The surface this binder covers is an exposed β-strand edge of the Mut7-C RNAse domain-containing protein from Vulcanisaeta, together with the loops beside it. The binder, a miniprotein of 67 residues, pairs its second strand with that edge through backbone hydrogen bonds and lays its first helix alongside. Every structure and binding effect described here comes from prediction rather than measurement.

The target sequence is: MGIIERVVEELRKRGFRIRIIRDNAIRADLNRFRVKVWIVPNDYFPWWSNPLDMVEELELNDVDAIFIVSERPYVISDYIVNNMSKIRYWFNKELNVKVYSINVDRLEEDLEDGINLAITNNYSKVSNVLLRGDTCPSCGLPMKLVYSSRYLSHRWKSWVNEYVEVCEGCNIISHKLIISHTYDRL

The starting binder is: MTLEEKAEKQAKELKEFLEKTIEELSKDFEAILLEVSVEPPAGEPGTLVIIGKLIIREKTEEEKRAQ

Folding the sequences together gives this model.
Amino acid sequence: MGIIERVVEELRKRGFRIRIIRDNAIRADLNRFRVKVWIVPNDYFPWWSNPLDMVEELELNDVDAIFIVSERPYVISDYIVNNMSKIRYWFNKELNVKVYSINVDRLEEDLEDGINLAITNNYSKVSNVLLRGDTCPSCGLPMKLVYSSRYLSHRWKSWVNEYVEVCEGCNIISHKLIISHTYDRL
Amino acid sequence: MTLEEKAEKQAKELKEFLEKTIEELSKDFEAILLEVSVEPPAGEPGTLVIIGKLIIREKTEEEKRAQ
Repeated sequence: MGIIERVVEELRKRGFRIRIIRDNAIRADLNRFRVKVWIVPNDYFPWWSNPLDMVEELELNDVDAIFIVSERPYVISDYIVNNMSKIRYWFNKELNVKVYSINVDRLEEDLEDGINLAITNNYSKVSNVLLRGDTCPSCGLPMKLVYSSRYLSHRWKSWVNEYVEVCEGCNIISHKLIISHTYDRL
Repeated sequence: MTLEEKAEKQAKELKEFLEKTIEELSKDFEAILLEVSVEPPAGEPGTLVIIGKLIIREKTEEEKRAQ
């Protein structure tokens, strides 16, 4: 059973309505929740000379979440998130898309985790505690959350939460990264 | 390497990453590294988090000309 068939089977089991766009891309909807799955070949690394081309190619304006399926999904997910951050800063473009990393070697488990995180909007208790108290350093009013993600990062080898908040009145952007480690008993 | 030592190493790496981001933004934006810290979250024993935060604004035309 190929990768795309395994993805489709897992999504259908959870009630998604599926449309295969091409051999490496799936659109999947559950009620109003819109997902794009991108299956990245092992010998391919995406490169966009203009980060706005990424937004159009990956359809980031039309989805709530993108699932990156690869043998090295954390590297590709970090790259996409970095380009999304650049788009917000350089091009003043608001994106509210969650990026989830799906390792082919753990396909069913990573898909289940990604789906559960995306549907429940549960950032973890750590993230909820760390979100409180963000105010604009200029005016003191609460900042508006405009982007968030949670993913396993190859760069940090850990779960990462990323948040971008804005104060529209002051034209100030806050970009926060939270890298979580659980202390293990040795 | 202890969890604390690993977390401090990653905090240094995060600081370096964010400083590079500030440099990449610097032509058009003023960005300040507000925080890089290692903290135990309330109510979750055995967990450490590394927090990095930038505050970013667009430079004025005067600031851009002064570069």

Each round edits the current lead, the best binder so far, which at first is the starting design.

Does D28→E/F29→L strengthen or weaken the complex with the target? It is predicted to weaken it, and the edits are dropped. These binder residues sit where the first helix gives way to the first strand, and neither has a steady target contact beforehand. The variant cannot be placed reliably on the target, so contacts do not explain the loss. The junction may matter to the binder's own fold, but either edit could be responsible.

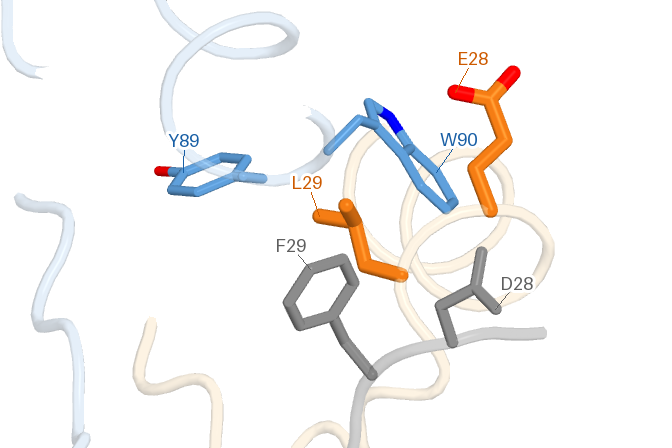
D28→E/F29→L is overlaid on the earlier pose near target Y89 and W90, with old side chains in gray, new ones in orange and target residues in blue. Here and below, any dashes link polar atoms that lie close in one sampled model; the text goes by what most predictions agree on, which may be fewer bonds.

In which direction does K6→Q shift affinity for the target? Neither; predicted affinity is about the same, and the current lead stays. In the first helix, the binder's lysine only grazes target H181, whereas the neutral glutamine rests against it. Elsewhere, binder I51 loses its contact with target L130, so the gain and the loss may cancel.

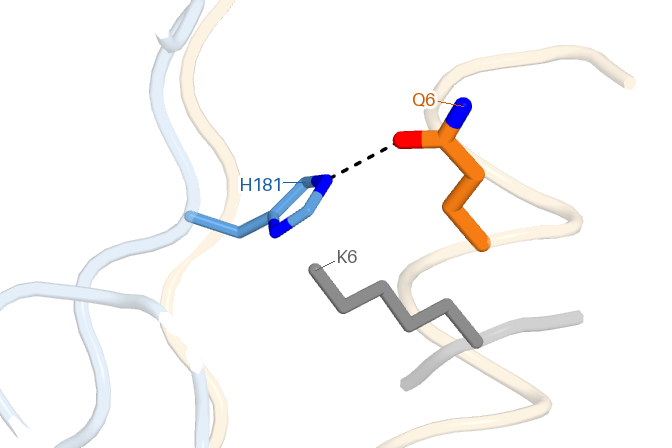
K6→Q is shown beside target H181.

Is the L25→W variant expected to keep, gain or lose binding? It is expected to keep it, and the edit is not adopted. Binder L25, late in the first helix, has no steady partner on the target. Tryptophan reaches target Y89 and W90, and binder I32 picks up target I172. Added aromatic contact can look attractive, yet here it brings no clear computed benefit.

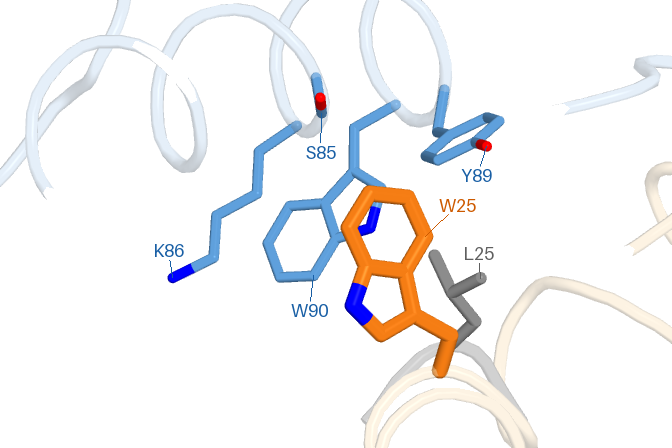
L25→W is shown with target S85, K86, Y89 and W90.

If F17→L/G46→V/I55→Q goes into the binder, is the complex more or less stable? Less stable, by prediction, so the current lead stands. Before the edits, binder F17 in the helix lies against target R155 and W156, loop residue G46 makes a backbone hydrogen bond with target Y183, and I55 in the second strand meets target P137 and S174. Afterwards, no dependable binding arrangement emerges. Losing an aromatic ring, stiffening a glycine loop and making a nonpolar contact polar are all plausible costs, which this round cannot separate.

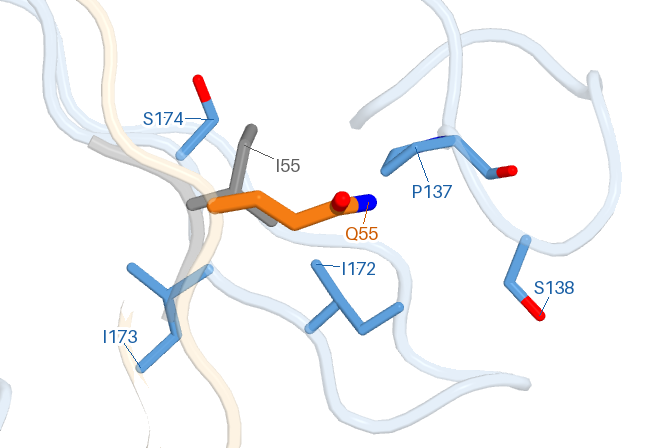
I55→Q is overlaid on the earlier pose near target P137, I172, I173 and S174.

Does T47→Q make the complex stronger or weaker? It does neither in the prediction, and threonine stays. From the loop before the binder's second strand, T47 only brushes target H181, T182 and Y183. The longer glutamine makes fuller contact with the first two, but binder G46 loses its backbone bond to target Y183, and binder V49 leaves target L130 and S180. The edit appears to trade one set of contacts for another.

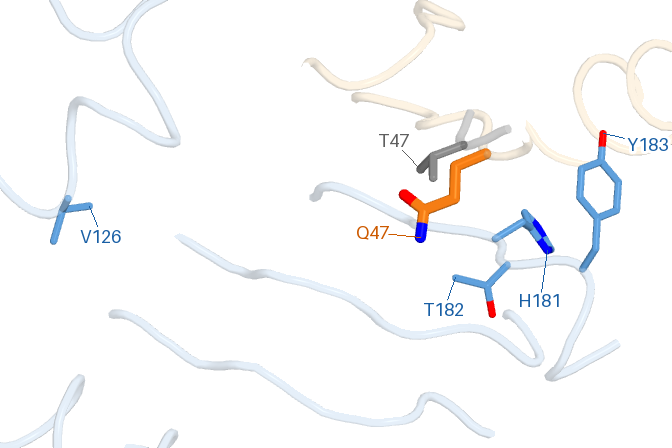
T47→Q is shown with target V126, H181, T182 and Y183.

Which way does affinity move with L48→V/G52→L/L54→S? Downward, as modelled, and the edits are discarded. The three original residues lie in the binder's second strand and make backbone hydrogen bonds with target H181, L177 and H175, respectively. The variant has no trustworthy placement on the target. Although those bonds use the main chain, side chains still shape and support a strand, so added bulk at glycine or the loss of either leucine could disturb the pairing.

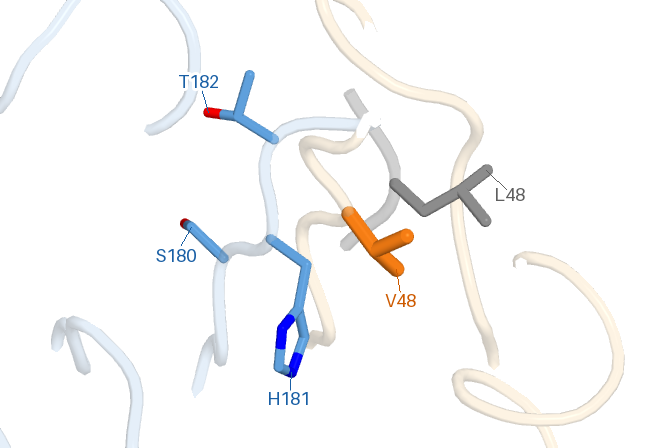
L48→V is overlaid on the earlier pose beside target S180, H181 and T182.

Should we expect F29→G to keep, gain or lose binding? The expectation is a loss, so phenylalanine is retained. Binder F29, in the first strand, has no steady target contact at this stage, yet without it the binding geometry becomes uncertain. Glycine removes the ring and loosens the backbone. Since the earlier variant carrying leucine here also fares worse, the ring may help hold the binder in shape.

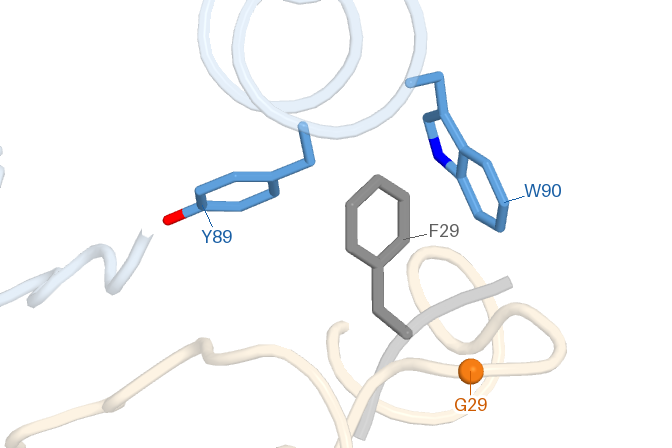
F29→G is overlaid on the earlier pose near target Y89 and W90.

With K53→Q in the binder, would the complex be more or less stable? More stable, by prediction, and this variant becomes the current lead. In the second strand, binder K53 forms a salt bridge with target D134. Glutamine instead hydrogen-bonds to target S174 and lies against target K176. An exposed salt bridge is often worth little, and a neutral amide may suit a spot beside the target's lysine better than another positive charge does.

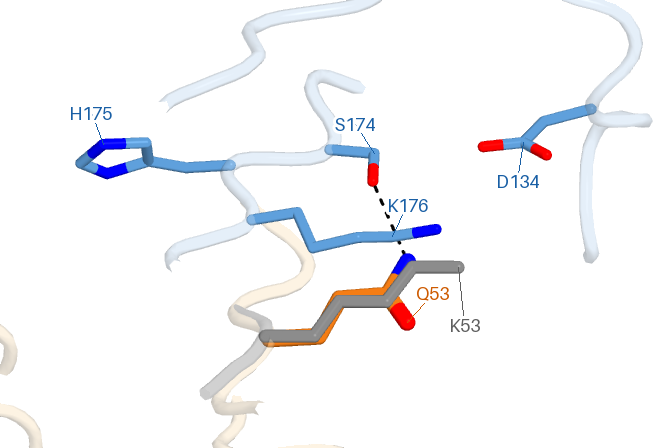
K53→Q is shown with target D134, S174, H175 and K176.

Does Q10→L/I55→A/I56→V strengthen or weaken the complex? It strengthens the modelled complex, and all three edits are carried forward. In the helix, binder Q10 hydrogen-bonds to target H181 and the backbone of target W156; leucine gives up both bonds but still rests on that histidine. In the second strand, the smaller A55 still meets target S174, and V56 keeps the backbone bond to target I173. The binder also shifts, bringing its I32 against target P137 and I172. That reseating may explain the gain, though no single edit can claim it.

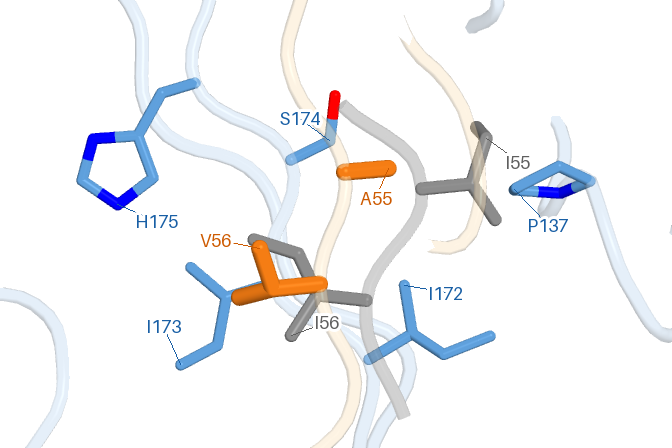
I55→A/I56→V is shown with target P137 and I172 through H175.

In which direction does L10→Q/T47→V/V49→L move affinity? Sharply downward in the prediction, so the current lead is unchanged. Binder Q10 regains its bond to the backbone of target W156 but lacks leucine's contact with target H181. In the loop, V47 loses threonine's contact with target S180, while L49 in the strand fits more closely against target I178 and S180. The binder shifts, and its L25 reaches target W90, but its I32 leaves target P137 and I172, and its A55 leaves target S174. The cost may lie in that movement, with each edit's share unresolved.

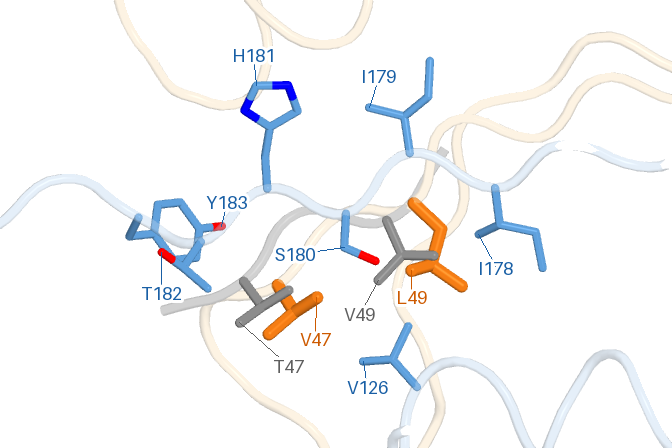
T47→V/V49→L is shown with target V126 and I178 through Y183.

Is K6→Q/A55→I likely to keep, gain or lose binding? It is predicted to gain, and both edits enter the current lead. Binder K6 only skims target Y183, whereas glutamine lies against it and hydrogen-bonds to target H181. The restored I55 meets target S174 as alanine does, and its branched side chain favors a strand. Nearby, binder R57 gains contact with target I172 and binder E58 adds a backbone bond to target N171, although binder I32 leaves target P137. K6→Q alone is neutral in the starting design, so the benefit may come from isoleucine, from glutamine in its new setting, or from both.

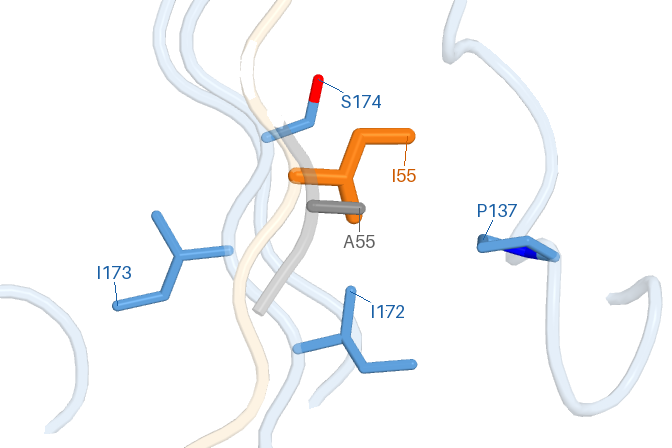
A55→I is shown with target P137, I172, I173 and S174.

If E13→R/L14→K goes in, does the complex become more or less stable? Far less stable, as computed, and the edits are rejected. In the binder's helix, E13 has only a glancing contact with target W156, while L14 sits against it. No reliable bound arrangement is found for the variant. Replacing a hydrophobic partner of that tryptophan with a charge is probably costly, and both new positive side chains may be repelled by target R155.

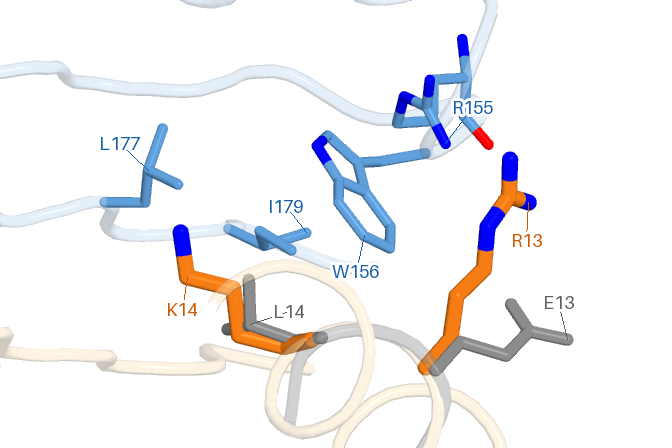
E13→R/L14→K is overlaid on the earlier pose near target R155, W156, L177 and I179.

Does R57→Y tighten or loosen the complex? It is predicted to loosen it, so arginine stays. Either side chain, near the end of the binder's second strand, contacts target I172. With tyrosine, however, binder E58 loses its backbone bond to target N171, and binder F29 and I32 lose the contacts they now have with target I173 and I172, respectively. The rigid ring may fit this corner less easily than a flexible arginine.

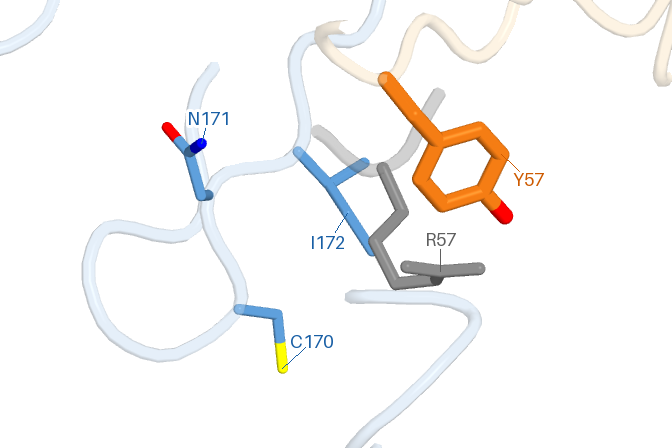
R57→Y is shown with target C170, N171 and I172.

Which way does M1→F shift affinity? Predicted affinity drops, and methionine is kept. At the binder's N-terminus, both residues do little more than graze target Y183. The losses appear far away, where binder F29 leaves target I173 and binder I32 and R57 leave target I172. The local contacts do not explain this result.

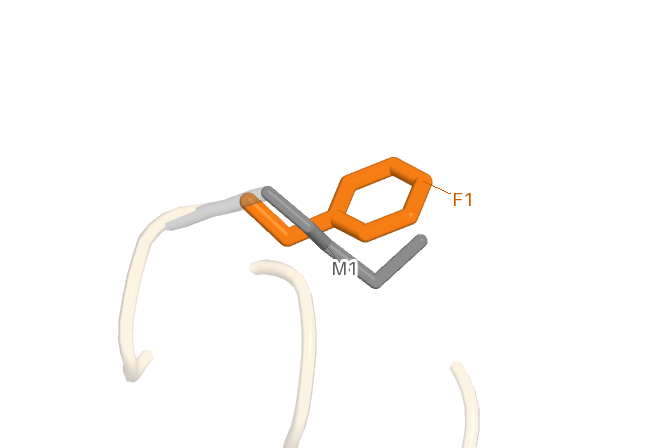
M1→F is shown with no target residue close enough to draw.

Would you expect V49→L to keep, gain or lose binding? It gains in the prediction and joins the current lead. In the second strand, binder V49 scarcely reaches target I178 and I179. The longer leucine settles against target I178 and S180, while binder L3 and T47 both gain contact with target T182. The extra nonpolar reach probably fills space that valine leaves open. The same edit belongs to the earlier trio with a large predicted loss, so a losing combination can conceal a useful edit.

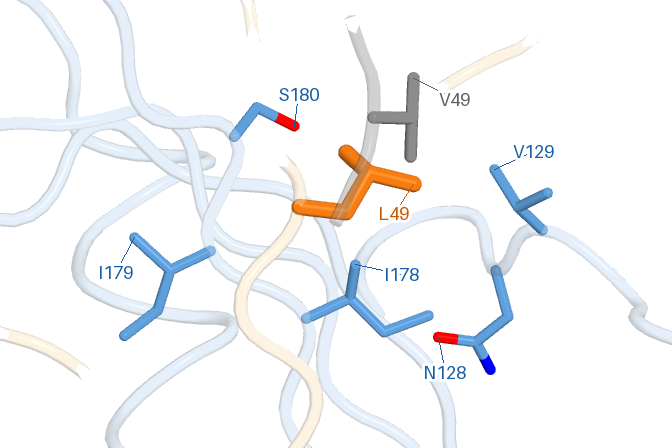
V49→L is shown with target N128, V129, I178, I179 and S180.

With T47→V in the binder, is the complex more or less stable? Less stable, as modelled, and threonine remains. Binder T47 lies against target S180 and T182, whereas valine only brushes target H181 and T182, and binder R57 also loses target I172. Valine is about the same size but has a methyl in place of the hydroxyl. Since glutamine is tolerated here in the starting design, this loop position seems to prefer a polar side chain beside its polar neighbors on the target.

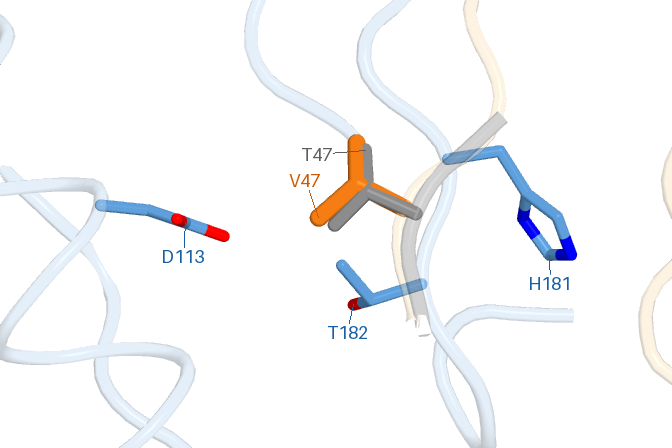
T47→V is shown near target D113, H181 and T182, with the old binder overlaid on the new pose.

The best design overall carries K6→Q/Q10→L/V49→L/K53→Q/I56→V. It is predicted to bind far better than the starting design, and its interface is modelled with confidence.

Its sequence is: MTLEEQAEKLAKELKEFLEKTIEELSKDFEAILLEVSVEPPAGEPGTLLIIGQLIVREKTEEEKRAQ

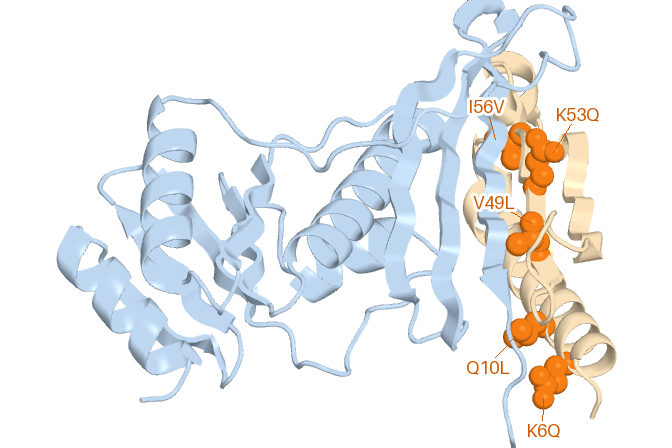
The whole final complex is shown with the target in pale blue, the binder in pale orange and the side chains that differ from the start as orange spheres.

What, then, does this target want from a binder? The predictions favor a long paired strand, with binder L48, I50, G52, L54, V56 and E58 making backbone bonds to target H181, I179, L177, H175, I173 and N171, respectively. Along the binder's strand, they favor leucine at 49 to reach target I178, a neutral amide at 53 that in the final complex bonds to target D134 and S174, and arginine over tyrosine at 57. Nonpolar I55 covers target P137, and a polar residue suits binder position 47.

On the binder's helix, the favored design sets polar Q6 and nonpolar L10 against target H181, though neither is shown to help alone, and hydrophobic L14 and F17 against target W156. Binder L25, F29 and I32 add nonpolar cover over target W90, F91, I172 and I173. The predictions argue against adding positive charge near target R155 and W156, removing the ring of binder F29, placing phenylalanine at the N-terminus, or changing binder L48, G52 and L54 together as tried here. They favor a new contact most when the rest of the interface stays seated.